The surface that this binder covered was mostly helical, with a short loop at one edge, and it mixed hydrophobic side chains with polar and charged ones. It belonged to a DUF1987 domain-containing protein from Bacteroidota, and the binder was a nanobody of 114 residues.

Target sequence: MDDLFLKKTFNSPEVEFLADTGELSMAGRSIPEDPGEFYDRLIEWIKDYFVNPANKTVLSIKLEYINSGSSKYLLELLRIMKINHENGKQVHVKWYFEDGDESIQELGQHYEQTVQLPFEHIEYS

Starting nanobody: QVQLQESGGGLVQAGGSLRLSCAASGSLADFDYMGWYRQAPGKQREFVAISTDTYTWYAGSVKGRFTISRDNAKNTVYLQMNSLEPEDTAVYYCNVFKDLKLYWGQGTQVTVSA

The predicted pose of the binder on its target:
């Protein structure tokens, strides 16, 4: 299955989903005008990926900013990760937040409490 | 600021039903999503149900027994709990997510006796 590469824009994160290694990353700002249009591609890729995933899947999320319209789609992406984890797939989440960014830090804690996946919360400066 | 008040908790026998209500101080249409969580004694708070404008999602332990719903005219979120089991005993919290902030109610106790 092909890897997914999306170029960073001012309003959307860089995306690098590597099927062979299970290293899935997104970084930047998530403020697209149409969050469904952006996130549906990621969601469909991840559904197809979990048909025959790598031995361990690590989703790394490093968002400088996220609007409320994006947050529910990110939750849906994490819900798909959870469904596959319950079916025996090995899944981990790395949640990056900038030092002092309580909003992004608290969002990560909310997602962890909701999906109950293995999370690592990583502060950076 | 959003204020939330849960009600409808109480003591019920196994196999029974309860409906929890969560009254919000603002319009439900202004929230990005809303949900129910619960915390049993000595355990972490756990997810029960979430409602967005595009989907609902339930914890596996309650799927098919619990239903989240809303009444926009009353600015109220509900949790209909059917076929209750002693393992459902917990304090139930509603929350809403608005503008990247979580707002929590103070909780309502549900106790399911054998």
């Amino acid at each position: 299955m092909d890897d997914l590469f999306l170029k960073k824009t001012f309003n959307s994160p860089e995306v690098e989903f590597l099927a062979d290694t299970g290293e899935l990353s997104m970084a930047g700002r998530s403020i697209p005008e149409d969050p469904g249009e952006f996130y549906d591609r990621l969601i469909e890729w991840i559904k197809d990926y979990f048909v025959n995933p790598a031995n361990k899947t690590v989703l790394s999320i490093k968002l400088e900013y996220i609007n409320s319209g994006s947050s529910k789609y990110l939750l849906e992406l994490l819900r798909i990760m959870k469904i596959n984890h319950e079916n025996g797939k090995q899944v981990h989440v790395k949640w990056y937040f900038e030092d002092g960014d309580e909003s992004i830090q608290e969002l990560g804690q909310h997602y962890e409490q909701t999906v109950q996946l293995p999370f690592e919360h990583i502060e950076y400066s | 600021q959003v204020q939330l008040q849960e009600s409808g908790g109480g003591l019920v026998q196994a196999g029974g039903s309860l409906r929890l209500s969560c009254a919000a101080s603002g319009s439900l249409a202004d929230f990005d999503y809303m949900g129910w969580y619960r915390q049993a004694p000595g355990k972490q708070r756990e997810f029960v149900a979430i409602s967005t404008d595009t989907y609902t999602w339930y914890a596996g332990s309650v799927k098919g027994r619990f239903t989240i719903s809303r009444d926009n005219a009353k600015n109220t979120v509900y949790l209909q709990m059917n076929s209750l089991e002693p393992e459902d005993t917990a304090v139930y919290y509603c929350n809403v997510f608005k503008d990247l902030k979580l707002y929590w109610g103070q909780g309502t106790q549900v106790t399911v006796s054998a």

All structures and changes in binding here were computed, not measured. Numbering runs sequentially along each chain and follows no antibody scheme. Each variant was built on the best design so far and compared with it. Replaced residues are always the binder's, and the partners they touch are the target's.

The first variant, D53E/F97R, altered Asp53 in CDR2, which formed a salt bridge with the target's Lys72, and Phe97 in CDR3, which lay against Ser71 and Leu107. Consider this pair, which was predicted to weaken binding greatly. The complex could not be modelled reliably, so there were no new contacts to interpret and neither replacement could be singled out.

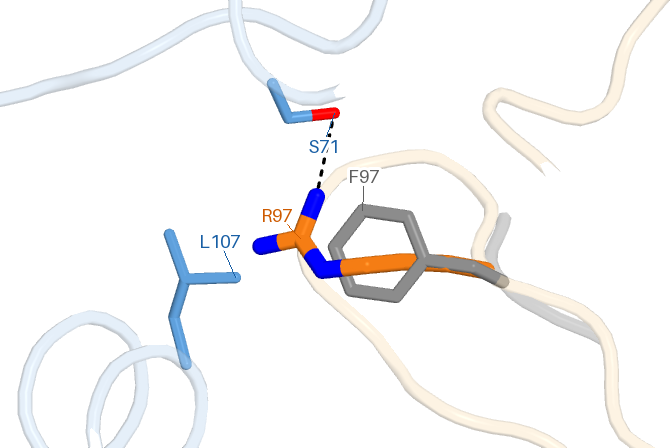
F97R beside the target's Ser71 and Leu107, with the old side chain gray, the new one orange and target residues blue. Each close-up shows one of several predicted models, with close polar atoms joined by dashes; a bond that most other predictions lack is treated as absent in the text.

T52N changed a CDR2 threonine that only grazed the target's Lys72. When it was applied, predicted binding fell steeply. Again no trustworthy pose emerged, and so faint a contact did not explain the loss.

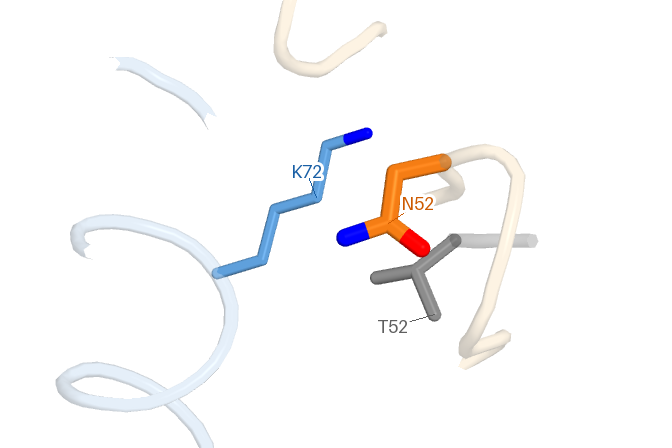
T52N beside the target's Lys72.

Next came Y33F/L100Q. Tyr33 in CDR1 rested on the target's Lys72, Leu75 and His110 and hydrogen-bonded to that histidine, while Leu100 in CDR3 touched Ile66. What this variant did to predicted binding was improve it, and it became the best design so far. Phe33 lay against Ser71, Leu75 and His110, and Gln100 reached Tyr65 as well as Ile66. The binder's Tyr37 gained a hydrogen bond to His110, and its Asp32 one to Ser71. Removing the hydroxyl may have freed His110 for another partner, but either replacement could have supplied the gain.

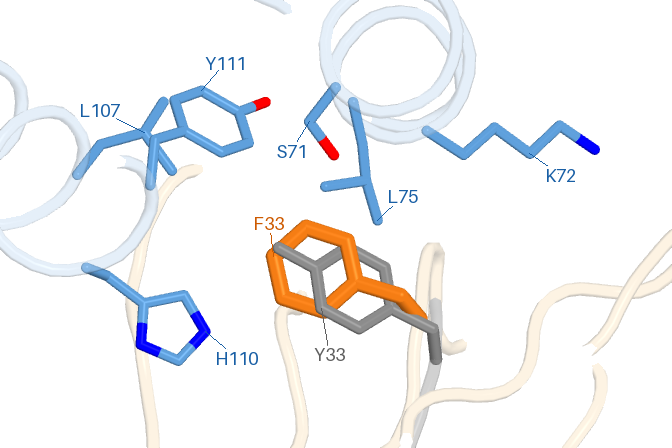
Y33F among the target's Ser71, Lys72, Leu75 and His110.

L102I rearranged a CDR3 side chain that leaned on the target's Glu106 and His110. With this replacement, the computed affinity held about steady, and leucine was retained. Isoleucine kept only the His110 contact, which suggested that a similar hydrophobic group could serve without reaching Glu106.

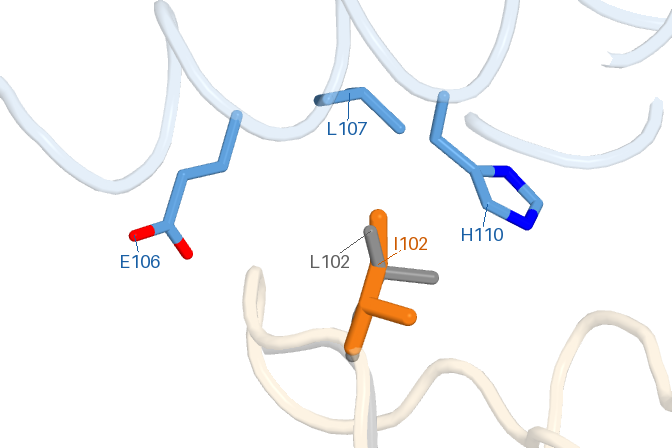
L102I near the target's Glu106, Leu107 and His110.

In I50Q/Q100K, the outgoing Ile50 of CDR2 sat against the target's Leu75, and Gln100 against Tyr65 and Ile66. Consider this combination, which was expected to bind far less well. Gln50 still met Leu75, but Lys100 only skimmed the surface, and the binder's Asn95 lost its hydrogen bond to His110. A polar amide beside leucine and a poorly seated lysine were both plausible costs.

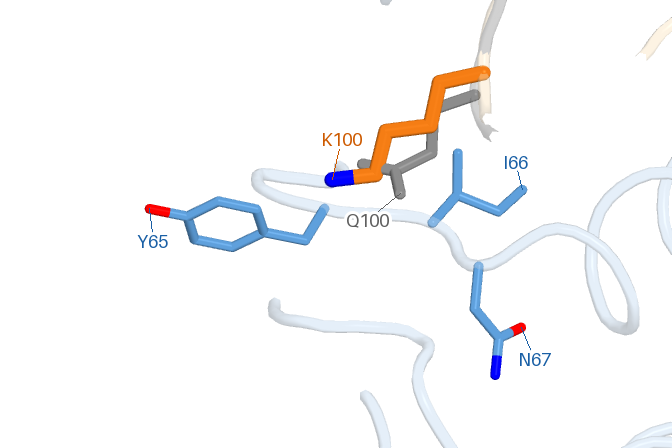
Q100K near the target's Tyr65, Ile66 and Asn67.

I50Y/Q100I gave hydrophobic side chains to the same positions, facing the target's Leu75 and its Tyr65 and Ile66. Once it was applied, modelled binding went down. Tyr50 reached Leu75 and Thr114, while Ile100 traded Tyr65 for Ser103. The binder's Trp57 lost contact with Thr114, so the larger ring may have crowded its neighbor, although the replacements were not tested apart.

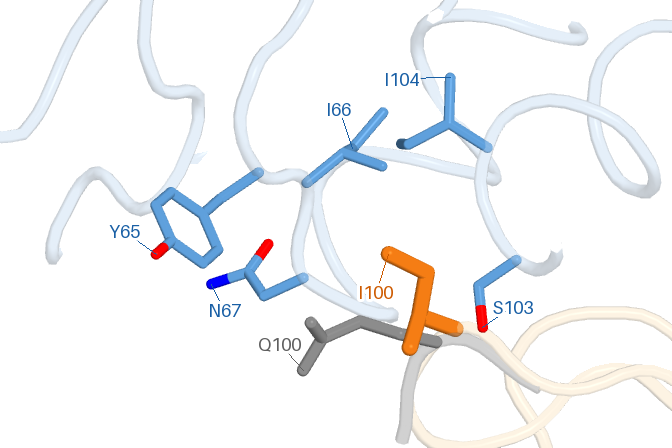
Q100I near the target's Tyr65, Ile66 and Ser103.

D32L/D53F removed two carboxylates. Asp32 in CDR1 had hydrogen-bonded to the target's Ser68 and Ser71 and to the backbone of Gly69 and Ser71, and Asp53 had paired with Lys72. The effect on predicted binding was a large reduction. Leu32 hardly reached Ser68 and Gly69, and Phe53 found no lasting partner. Carboxylates suit the exposed backbone amides at the start of a helix, as well as lysines, and these hydrophobic substitutes probably could fill neither role.

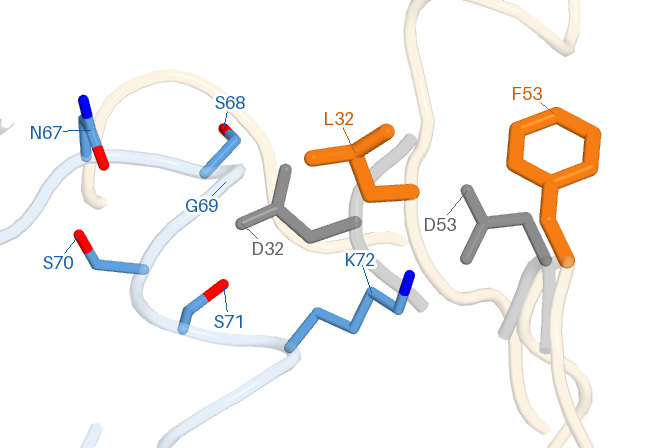
D32L and D53F near the target's Ser68, Gly69, Ser71 and Lys72.

N95A shortened a CDR3 residue that hydrogen-bonded to the target's His110. With the binder carrying it, expected affinity dropped sharply. Alanine made no steady contact, the binder's Trp104 left His110, and its Arg45 left Gln113. The spread of these losses suggested that a methyl group was too little to support this part of the interface.

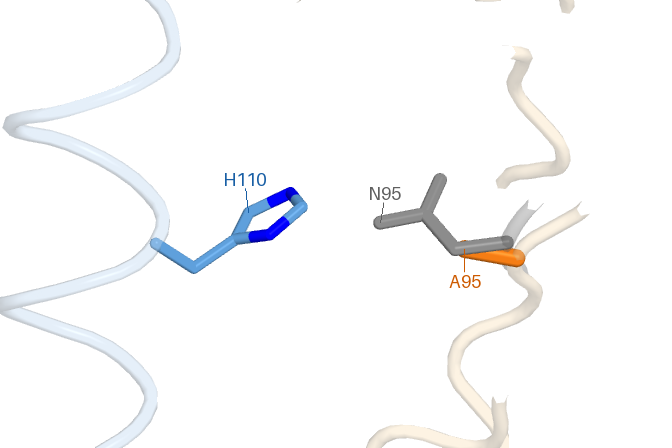
N95A beside the target's His110.

T54R lengthened a CDR2 residue that had no consistent contact with the target. Consider this replacement, which was predicted to strengthen binding and was carried forward. Arg54 formed salt bridges with the target's Asp40 and Glu76, and both lay against and hydrogen-bonded to Tyr73. Its long, positively charged side chain apparently reached an acidic patch that threonine had left unused.

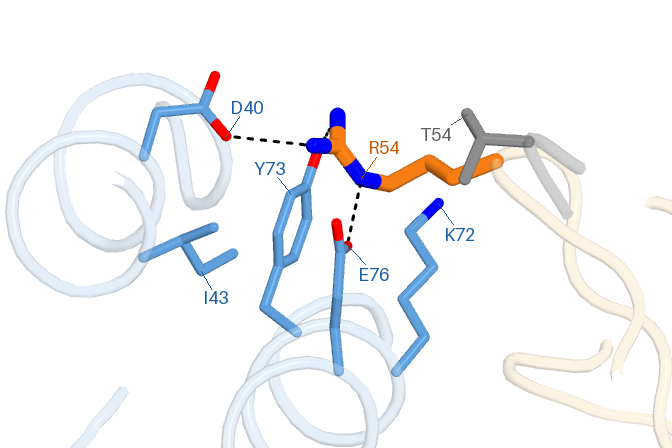
T54R near the target's Asp40, Tyr73 and Glu76.

L102T put a small polar residue where leucine had touched the target's Glu106 and His110. When it was introduced, computed binding declined. Thr102 stayed against His110 and even hydrogen-bonded to Glu106. That bond, competing with water, probably did not repay the hydrophobic surface that was lost.

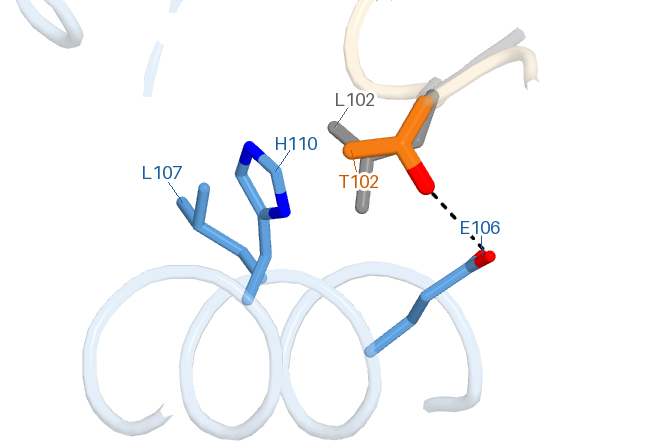
L102T near the target's Glu106 and His110.

F33I removed the ring that lay on the target's Leu75 and His110. What it did to predicted binding was essentially nothing, and Phe33 stayed. Ile33 touched Ser71 and Lys72 instead. The binder's Asp32 lost some of its hold on the target's serines, while its Trp57 gained Leu75 and its Tyr55 gained side-chain contact with Lys72, so gains and losses may have cancelled.

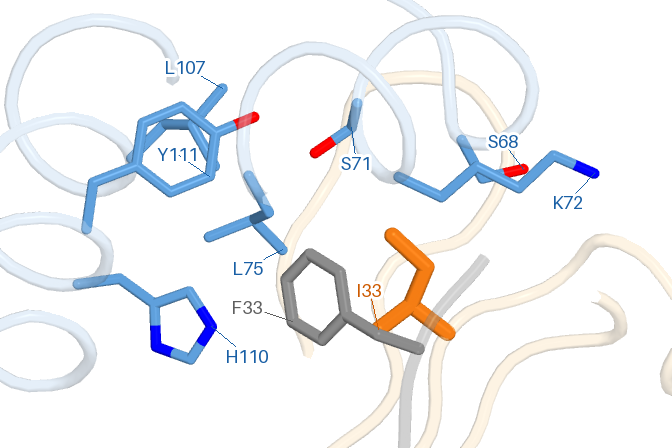
F33I among the target's Ser71, Lys72, Leu75 and His110.

N95T/F97Y altered both the asparagine bonded to the target's His110 and the ring against Ser71 and Leu107. With both in place, modelled affinity was little changed, and neither was kept. Tyr97 preserved the ring's contacts, while Thr95 merely brushed His110. The hydrogen bond from position 95 thus seemed dispensable here. Perhaps threonine supplied bulk or polarity that alanine lacked, or perhaps Tyr97 compensated.

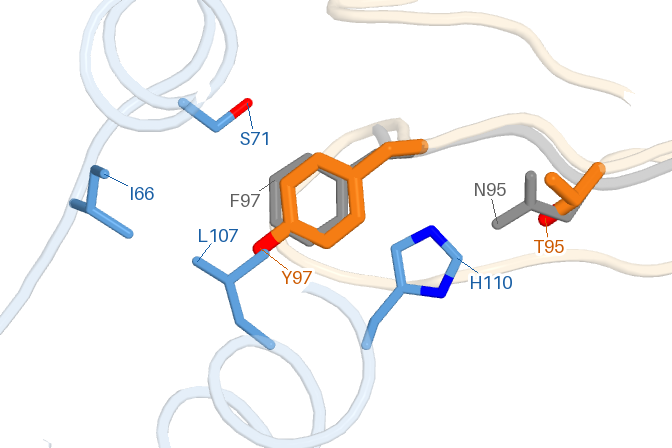
N95T and F97Y near the target's Ser71, Leu107 and His110.

D53Y replaced the aspartate paired with the target's Lys72, with no accompanying change. Consider this variant, which was predicted to bind less well. Tyr53 made no persistent contact, and the rest of the interface kept its partners, pointing to the missing salt bridge as the likely cause.

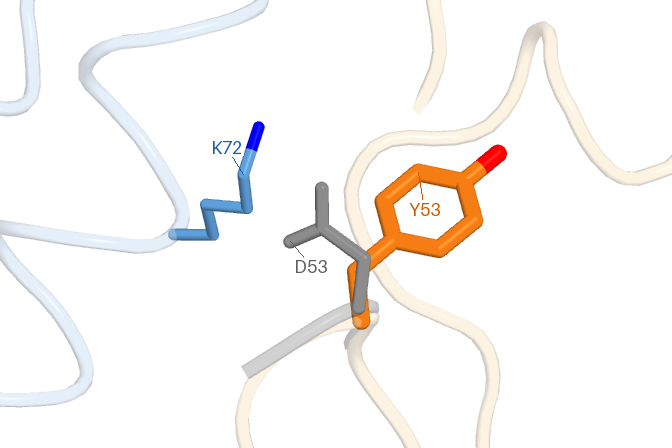
D53Y beside the target's Lys72.

Y55F took the hydroxyl from a CDR2 tyrosine that hydrogen-bonded to the target's backbone at Lys72 and Glu76 and rested on Glu76 and Arg79. When it was applied, predicted binding rose, giving a new best design so far. Phe55 kept Glu76 and Arg79 and added Leu75. A helix backbone already satisfies most of its own hydrogen bonds, so the hydroxyl may have been worth less than seating the ring against leucine.

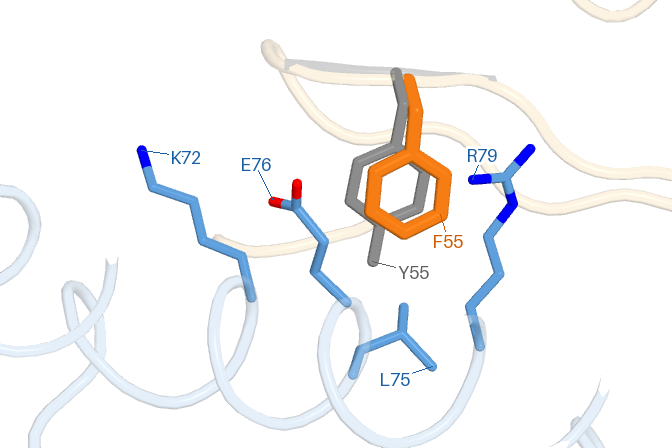
Y55F near the target's Lys72, Leu75, Glu76 and Arg79.

D53E/F97R was then tried on this newer design, where Asp53 still paired with the target's Lys72 and Phe97 still touched Ser71 and Leu107. Its effect on computed binding was negligible, and it was not adopted. Glu53 preserved the salt bridge, and Arg97 stayed against Leu107. The same pair had been very damaging in the starting design, so the intervening replacements may have anchored the binder well enough to tolerate it.

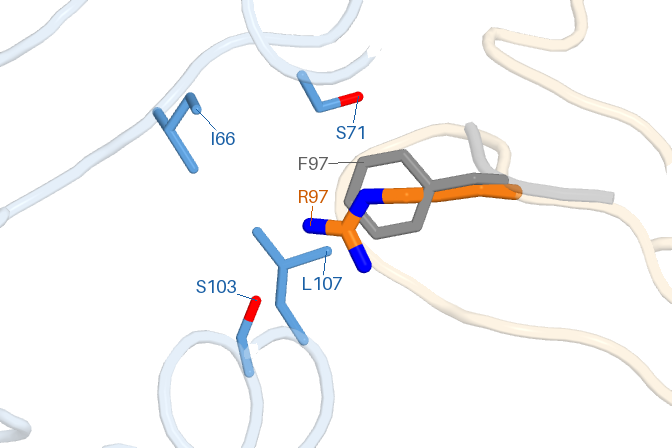
F97R near the target's Ser71 and Leu107.

D53S/L102I changed the partner of the target's Lys72 along with the leucine on Glu106 and His110. With the binder carrying both, expected affinity fell. Ser53 offered Lys72 a hydrogen bond in place of the salt bridge, and Ile102 touched Leu107 and His110. Since L102I alone had been neutral in an earlier design, the lost charge was the likelier cause.

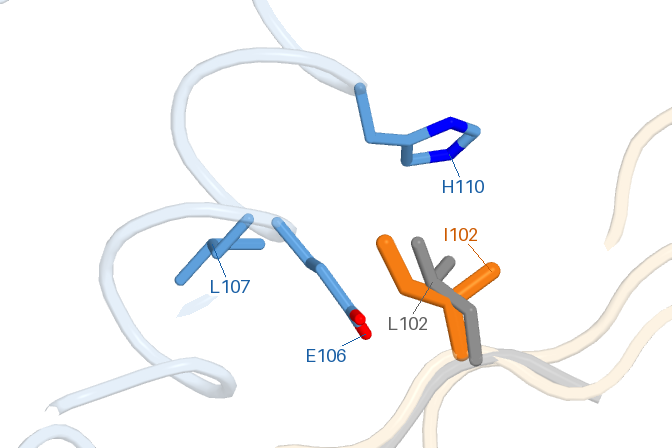
L102I near the target's Glu106, Leu107 and His110.

R54Y/L102F placed rings where Arg54 had engaged the target's Asp40, Glu76 and Tyr73, and where Leu102 had met Glu106 and His110. Consider this pair, which was predicted to weaken binding severely. Tyr54 lay against Ile43, Tyr73 and Glu76 but could form no salt bridges, and Phe102 touched Leu107 and His110. Losing the charge pairing probably mattered, though the phenylalanine may also have contributed.

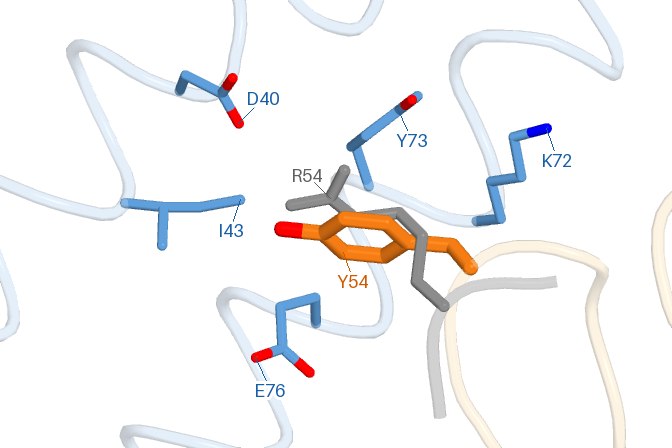
R54Y near the target's Asp40, Ile43, Tyr73 and Glu76.

D32N/I50E neutralized the aspartate bonded to the target's Gly69 and Ser71 and put a charge where isoleucine touched Leu75 and Thr114. When it was applied, predicted binding went down a long way. No dependable structure resulted. Burying a carboxylate beside leucine and weakening the bonds at the start of the helix were both possible reasons.

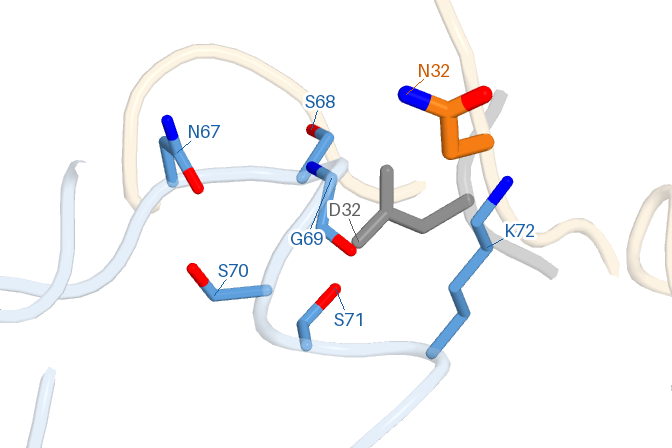
D32N near the target's Ser68, Gly69 and Ser71.

The best design overall carried Y33F/T54R/Y55F/L100Q. It was predicted to bind far better than the starting nanobody, and its interface was modelled with confidence.

Final nanobody: QVQLQESGGGLVQAGGSLRLSCAASGSLADFDFMGWYRQAPGKQREFVAISTDRFTWYAGSVKGRFTISRDNAKNTVYLQMNSLEPEDTAVYYCNVFKDQKLYWGQGTQVTVSA

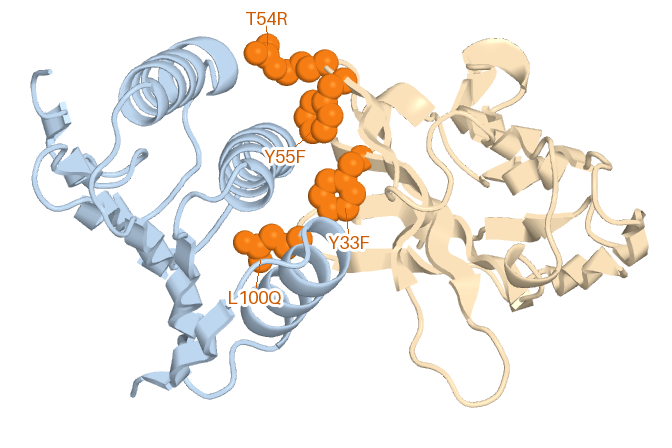
The final complex, with the target pale blue, the binder pale orange and the side chains that differ from the start as orange spheres.

For this target, the predictions favored matching charges around a hydrophobic center. The binder did best with arginine at 54, facing the target's Asp40 and Glu76, and a carboxylate at 53, facing Lys72. Around the target's Leu75, they favored phenylalanine at binder position 55, phenylalanine or isoleucine at 33, and isoleucine at 50. Near His110, they favored leucine or isoleucine at binder position 102 and asparagine at 95, where threonine was tolerated alongside Tyr97.

The best design also kept Asp32 at the start of the target's helix, Phe97 against Leu107 and Gln100 against Tyr65 and Ile66, although these positions, like 50, were only changed in pairs. The binder's Tyr37, Arg45, Phe47, Trp57 and Trp104 covered the stretch from His110 to Val115 but were never varied. The predictions argued against neutral residues at 53, asparagine at 52, alanine at 95 and threonine at 102, and less certainly against polar residues at 50 or removing the charge at 32 or 54.